# Fitting a helical minibinder to TsaE

How does a helix, whose backbone hydrogen bonds are largely spent on itself, engage a surface that mixes exposed backbone, hydrophobic side chains and acidic groups? Its side chains must do the work, covering nonpolar atoms without stranding polar ones.

The target is the tRNA threonylcarbamoyladenosine biosynthesis protein TsaE from the Cyanobacteriota/Melainabacteria group, and the binder has 92 residues. All structures and binding effects here are computed, not measured.

Target sequence: MKKFLTKSAEETVALGEKIGAFLVPNDVVGLFGPLGAGKTTLIQGIAKGLAVRDYVTSPTFIIINEYQGRFPLYHIDLYRLEETKEVEELGIEEYFYKGGICVIEWAEKLEKLLPKQMEAIKLKVISEKEREICLSSGLAQRLK

Starting binder: SEEERAKRRILLILKGARIHSRKILRDFLRGDPDAAERMEEMRRELAKVDEKIARKIEEMVRLIREGRKEAFERALEELMRLFDELERRVSQ

Predicted structure:
């Protein structure tokens, strides 16, 4: 587990880019933290590190977006789902093994659907511009 | 291919749209003040996909703002049929 302090959206994107550069097919990354903690900003960085050329946006009602970089990137946002059956209806577990990379906002809503390979990123708001971003051990070891 | 990725994207959008439309009905019936805005967000995304669907959703946004619950329920049934029609076209 390793903690980073970012002092701007640009620094959060830069950290995401470093993470994206080492992600490989079937990696699943769950993002945890309150609204406004920078989850989508970090994912924009991850997408950049994966050479995704499309603009990655915060999903509103679109639950699953597919982008193409070095590998397929599945951006999943569970914010608006409130019940486990709604998550189950999506069938998102099929994406964990399709040879792409999954990044999941509000991953705590997966509950029993959590894949064993999922790594975690936890974001905390420190101040208006500062975020604490904590990588799980598996991600931290790959970052160096 | 890009055409196949575009088709998969539409199918994913429709899957989410069905779920959220039912949630917005529940939100509306419970008096949730954000129901109209959630429906408007869906309209903006569907406008990139199908104009007929976007116009139906625009009507439904107005029905929420006017408090017309029974009319909204009927419009939702029609919306689901429009989703079915688009899904069939895309899957052919």
């Amino acid at each position: 587990m390793k903690k980073f302090l970012t002092k701007s959206a640009e620094e959060t994107v830069a950290l995401g880019e470093k993470i994206g550069a080492f992600l490989v097919p079937n990696d699943v990354v769950g993002l945890f933290g309150p609204l406004g903690a920078g989850k989508t900003t970090l994912i924009q960085g991850i997408a950049k590190g994966l050479a995704v050329r499309d603009y990655v946006t915060s999903p509103t009602f679109i639950i699953i977006n597919e982008y193409q970089g070095r590998f397929p990137l599945y951006h999943i946002d569970l914010y608006r789902l409130e019940e486990t059956k709604e998550v189950e209806e999506l069938g998102i577990e099929e994406y964990f093994y399709k040879g792409g990379i999954c990044v999941i906002e509000w991953a705590e809503k997966l509950e029993k659907l959590l894949p064993k390979q999922m790594e975690a990123i936890k974001l905390k708001v420190i101040s208006e511009k500062e975020r604490e971003i904590c990588l799980s051990s598996g991600l931290a070891q790959r970052l160096k | 291919s890009e055409e196949e990725r575009a088709k998969r994207r539409i199918l994913l959008i429709l899957k989410g749209a069905r779920i959220h439309s039912r949630k917005i009905l529940r939100d509306f019936l419970r008096g949730d003040p954000d129901a109209a805005e959630r429906m408007e967000e869906m309209r903006r995304e569907l406008a990139k996909v199908d104009e007929k669907i976007a116009r139906k959703i625009e009507e439904m946004v107005r029905l929420i703002r006017e408090g017309r619950k029974e009319a909204f329920e009927r419009a939702l049934e029609e919306l689901m049929r429009l989703f079915d029609e688009l899904e069939r076209r895309v899957s052919q």

## The hydrophobic patch and the strand edge

The first candidate pairs R5Y with I19F, both in the binder's first helix. Arg5 only grazes target Glu66 and Gln68, while Ile19 rests on target Glu89 and Leu90. Predicted binding, given these replacements, rises, and the candidate becomes the current lead. Tyr5 hydrogen-bonds to target Asp54 and the Glu66 backbone and lies against Tyr67. Phe19 spreads across target Ile63, Leu81, Glu86 and Leu90. Both rings plausibly cover more surface, but their contributions cannot be separated.

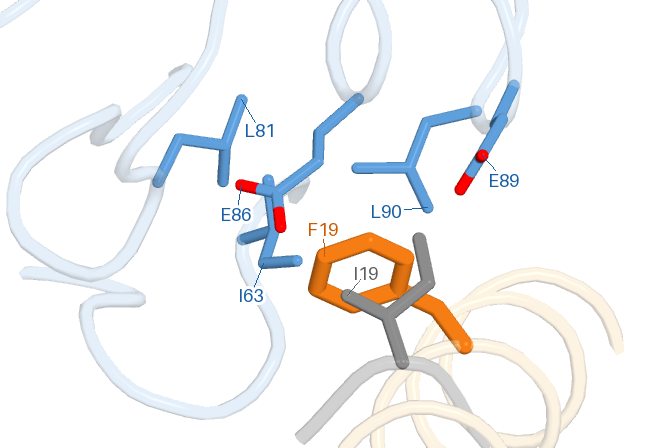
I19F beside target Ile63, Leu81, Glu86, Glu89 and Leu90, with the old side chain gray, the new one orange and target residues blue. In every panel, a dashed line is a polar contact in that particular model; a bond that most other predictions lack is treated as absent in the text.

G16N changes a glycine in the same helix that hardly reaches target Ile62. In this variant, the modelled association is stronger than in the current lead, so Asn16 stays. It contacts target Phe61 and hydrogen-bonds to the backbone of Ile63 and Ile64. Its amide, both donor and acceptor, probably satisfies exposed backbone at the strand edge.

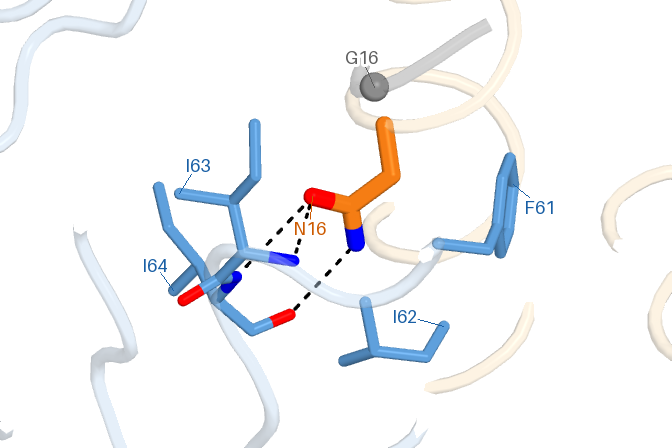
G16N beside target Phe61, Ile62, Ile63 and Ile64.

Next come Y5R and R38Q. Binder Tyr5 engages target Asp54 and Glu66 through Gln68, while Arg38, in the second helix, lies against the like-charged target Arg80. The variant's predicted binding falls far short of the current lead's. Arg5 keeps only a contact with Gln68, and Gln38 scarcely reaches the target. Losing the tyrosine's interactions may outweigh any relief of repulsion, although either replacement could be responsible.

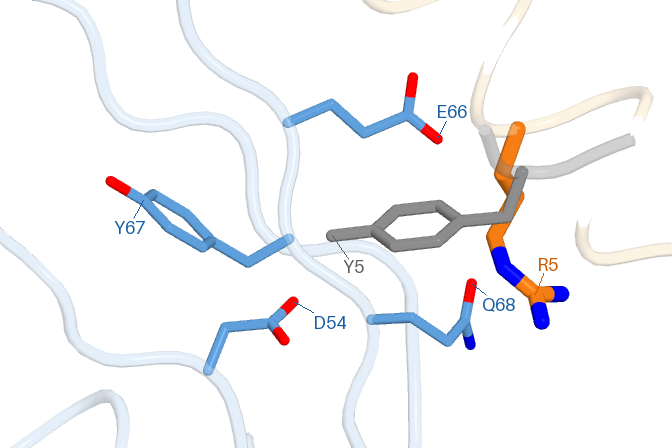
Y5R beside target Asp54, Glu66, Tyr67 and Gln68.

## The outer surface and the Phe61 loop

R81E reverses a charge in the binder's fourth helix, where Arg81 has no lasting target contact. The computed verdict is an equivalent binder, and the current lead stands. Glu81 also makes no lasting contact, which likely explains the indifference.

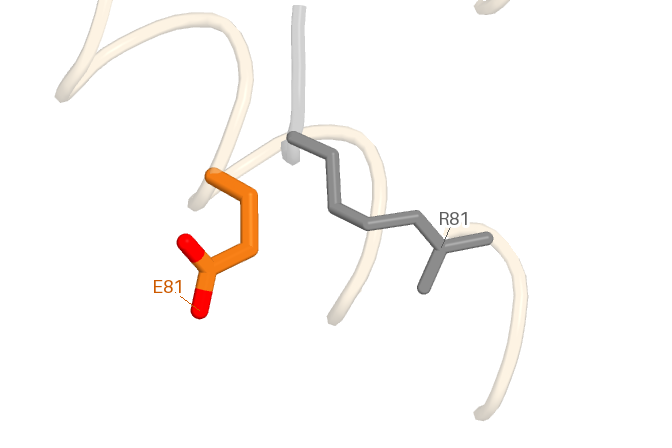
R81E on the binder, with no target residue near enough to draw.

Another candidate combines H20S and D27M. Binder His20 hydrogen-bonds to the target's Phe61 backbone and touches Phe61 and Ile63, whereas Asp27 has no steady partner. Predicted binding rises, and both replacements are carried forward. Ser20 keeps the hydrogen bond and the Phe61 contact, and Met27 remains unpaired. The contacts do not explain the gain, though a smaller residue might fit the loop more easily, or removing an acid might suit this acidic site.

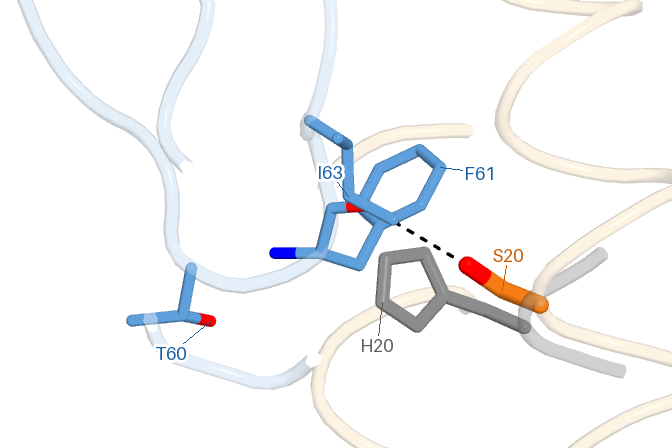
H20S beside target Thr60, Phe61 and Ile63.

## The first helix and its acidic neighbours

Consider F19Y with R26K. Binder Phe19 covers the patch around target Ile63 and Leu90, and Arg26 forms salt bridges with target Glu86 and Glu89. The modelled association is weaker than in the current lead. Tyr19 gains a hydrogen bond to Glu86 but loses Leu81 and Glu89, while Lys26 holds neither salt bridge. The hydroxyl may displace the ring, and lysine may lack the reach of arginine.

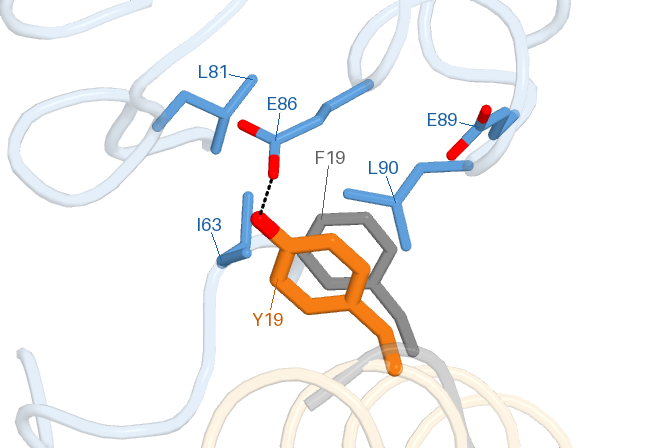
F19Y beside target Ile63, Leu81, Glu86, Glu89 and Leu90.

The next candidate carries R8N, K15I, S20D and R30A. Binder Arg8 and Arg30 pair with target Glu66 and Glu82, respectively. Lys15 engages target Leu90, Glu94 and Tyr95, and Ser20 bonds to the Phe61 backbone. Predicted binding underperforms the current lead by a wide margin. No reliable pose emerges, so new contacts cannot be assigned. Removing positive charges and adding an acid probably suits this surface poorly.

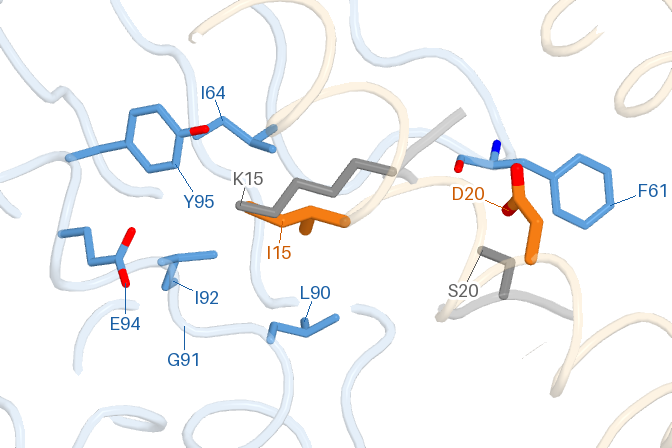
K15I and S20D near target Phe61, Leu90, Glu94 and Tyr95.

R8M, L12Y, K23I and R30D also arrive together. Binder Arg8, Lys23 and Arg30 pair with target Glu66, Glu82 and Glu86 between them, while Leu12 lies on the target strand from Ile64 to Glu66. The computed verdict is a severely impaired binder. Its placement is again uncertain. Lost salt bridges and added bulk against the strand are both plausible causes.

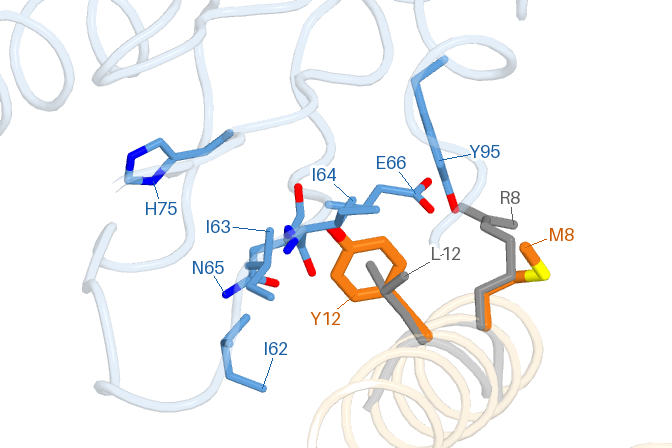
L12Y and R8M near target Ile64, Asn65, Glu66 and Tyr95, with the variant superposed on the earlier design's pose.

## The loops and the adjoining strand

Now take A6R, I13L, L29K and R38M. Binder Ala6 and Leu29 have no steady partners, Ile13 brushes target Phe61, and Arg38 sits against target Arg80. Predicted binding rises, making this the current lead. Arg6 forms a salt bridge with target Asp54, Leu13 settles on Phe61, and Met38 contacts both Phe61 and Arg80. Lys29 stays unpaired. Better charge matching and fuller cover of Phe61 are likely reasons, but no single replacement can take the credit.

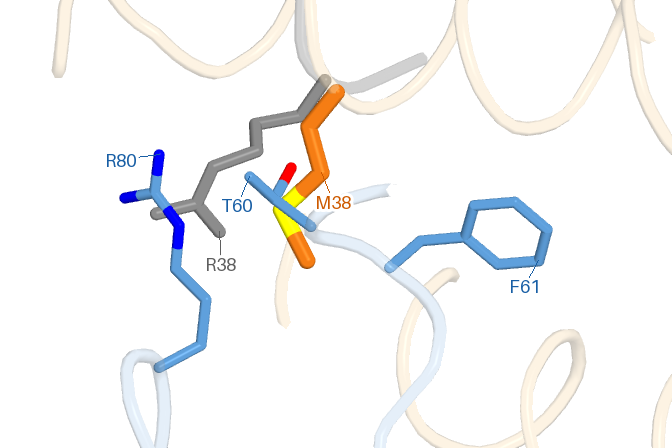
R38M beside target Thr60, Phe61 and Arg80, with the earlier binder superposed on this candidate's pose.

N16Y is paired with M27W. Binder Asn16 touches target Ile62 and bonds to the Ile63 and Ile64 backbone, while Met27 only skims target Arg80. The modelled association is far weaker than in the current lead. Tyr16 contacts target Ile62, Ile63, Ile64 and Leu90, and Trp27 meets Glu82, but the backbone hydrogen bonds at position 16 vanish. Extra packing apparently fails to compensate, although the tryptophan may also do harm.

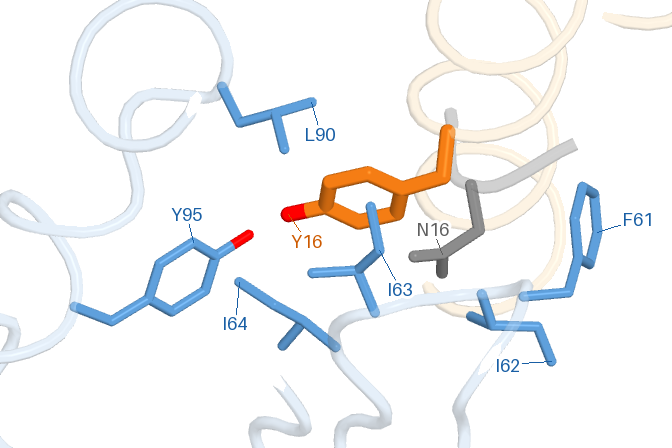
N16Y beside target Phe61, Ile62, Ile63, Ile64 and Leu90.

E41Y acts alone, in the binder's second helix. Glu41 lies against target Pro59 and Thr60, hydrogen-bonding to both the side chain and backbone of Thr60. Predicted binding trails the current lead badly. Tyr41 touches only Phe61. This suggests that the loop favors a carboxylate here and accommodates a bulky ring poorly.

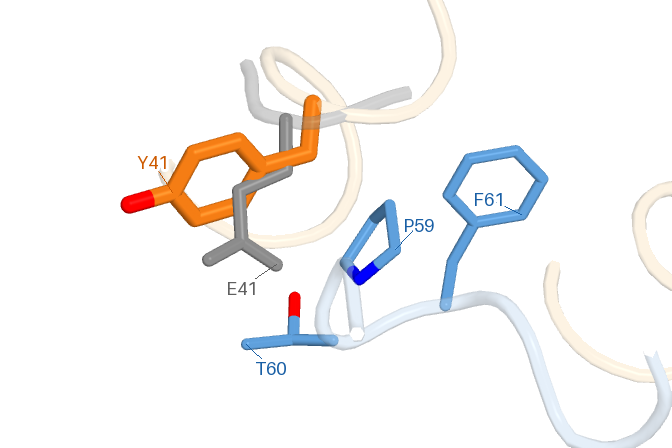
E41Y beside target Pro59, Thr60 and Phe61.

## The hydrophobic centre and its rim

L12K and F19M change binder Leu12, on the target strand, and Phe19, on the patch around target Leu90. The computed verdict is a greatly impaired binder. With no dependable pose, any explanation is tentative. Lysine may bring charge into a sheltered position, and flexible methionine may cover the patch less well than a ring.

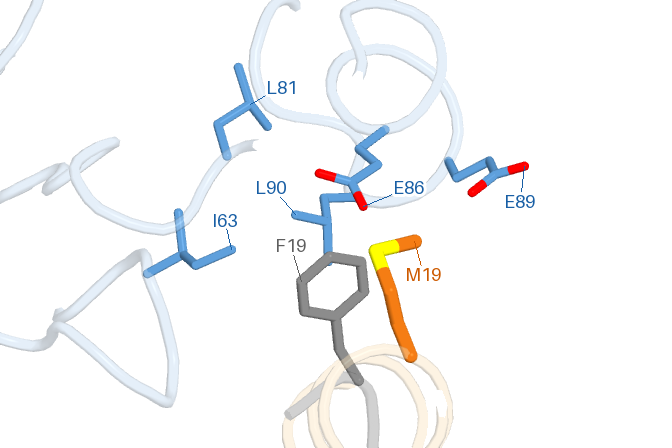
F19M near target Ile63, Leu81, Glu86, Glu89 and Leu90.

A17V accompanies M38R. Binder Ala17 is in marginal contact with target Phe61, and Met38 lies against Phe61 and Arg80. Predicted binding drops relative to the current lead. Val17 now contacts Phe61, but binder Leu13 loses that contact, and Arg38 again faces target Arg80. Repulsion is a likely cost, possibly joined by crowding from valine.

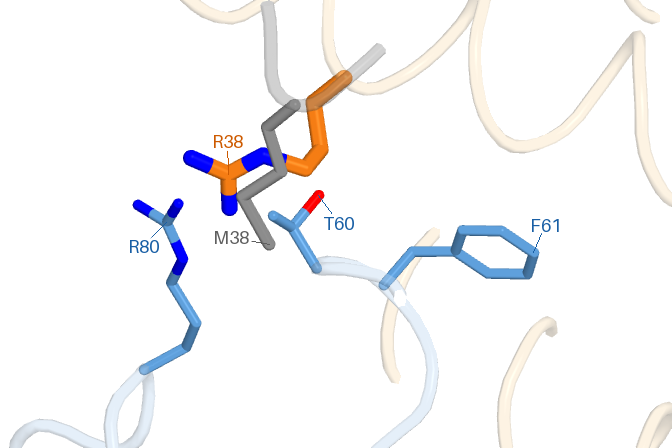
M38R beside target Thr60, Phe61 and Arg80.

Y5R, R6A, F19I and M38R restore starting residues. In the current lead, Tyr5 and Arg6 engage target Asp54, Phe19 covers the hydrophobic patch, and Met38 meets target Phe61 and Arg80. The variant's modelled association is much weaker. Arg5 and Ala6 have no steady partners, Ile19 reaches only Leu90, and Arg38 brings back the like-charge pairing. The result supports the displaced residues as a group without ranking them.

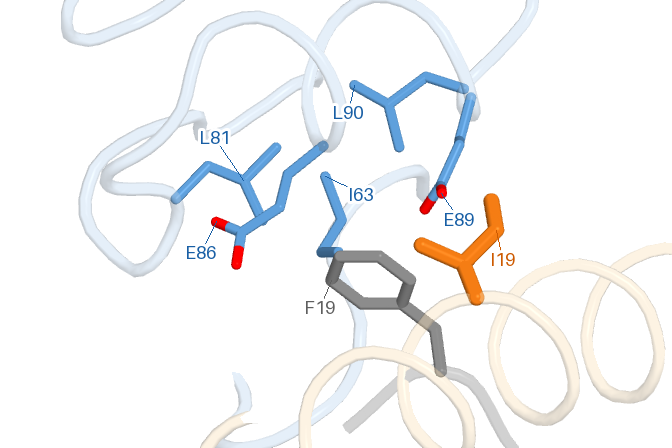
F19I beside target Ile63, Leu81, Glu86, Glu89 and Leu90.

S20E and E41G alter binder residues that hydrogen-bond to the same target loop, Ser20 at Phe61 and Glu41 at Thr60. Predicted binding underperforms the current lead. Glu20 still touches Phe61 but loses the hydrogen bond, and Gly41 hardly reaches the loop. Losing these polar links probably matters, and glycine may also loosen the helix.

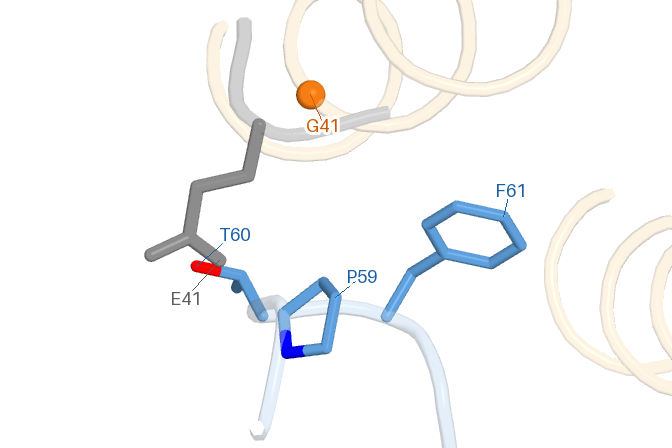
E41G beside target Pro59, Thr60 and Phe61.

L12Y and E41K change binder Leu12, which lies along target Ile64, Asn65 and Glu66, and Glu41, which holds target Thr60. The computed verdict is a far poorer binder. Tyr12 trades Asn65 for Tyr95, while Lys41 only brushes Thr60 and Phe61. The Thr60 hydrogen bonds disappear, as with the other replacements of Glu41, and the larger ring may add strain.

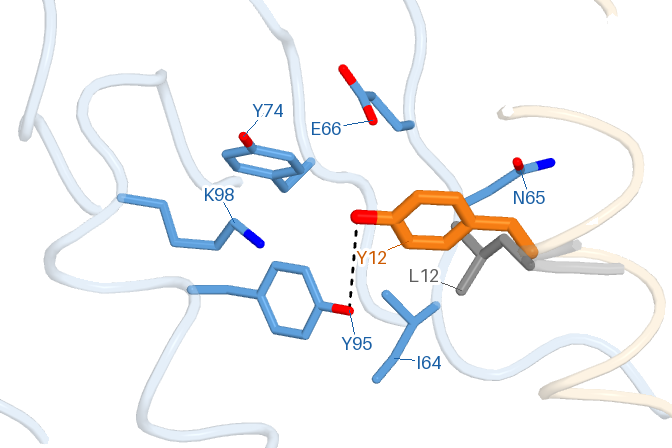
L12Y beside target Ile64, Asn65, Glu66 and Tyr95.

## The whole interface

The best design carries R5Y, A6R, I13L, G16N, I19F, H20S, D27M, L29K and R38M. Its predicted binding is far better than that of the starting design, and its interface is modelled with confidence.

Final binder: SEEEYRKRRILLLLKNARFSSRKILRMFKRGDPDAAEMMEEMRRELAKVDEKIARKIEEMVRLIREGRKEAFERALEELMRLFDELERRVSQ

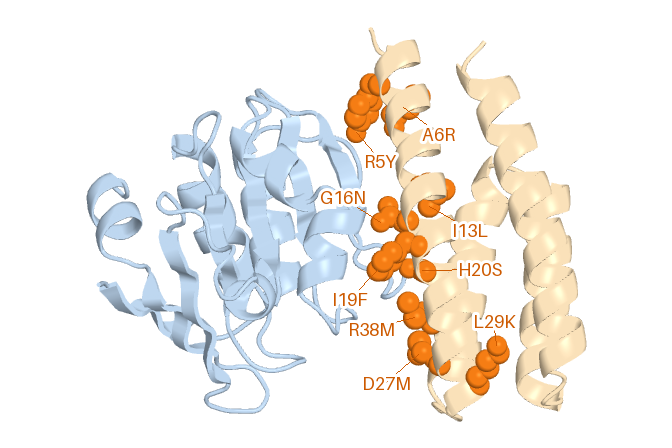
The final complex, with the target pale blue, the binder pale orange and side chains that differ from the start as orange spheres.

The predictions favor a hydrophobic centre with well-placed polar partners. On the binder, this means Phe19 on the target patch around Ile63 and Leu90, Leu12 on the strand, and Leu13, Met38 and Met42 around target Phe61. Binder Asn16 bonds to the strand backbone, Ser20 to the Phe61 backbone, and Glu41 to Thr60. Tyr5 links target Asp54 with Tyr67 and Gln68. Basic residues at binder positions 6, 8, 9, 22, 23, 26 and 30 meet the target's acidic rim.

The evidence is clearest for Asn16 and Glu41, each tested by a single replacement, while the rest comes from combined replacements or modelled contacts. The predictions disfavor stripping positive charge from the first helix, placing arginine against target Arg80, putting tyrosine or lysine at binder position 12, and trading the hydrogen bonds at positions 16 and 41 for aromatic bulk.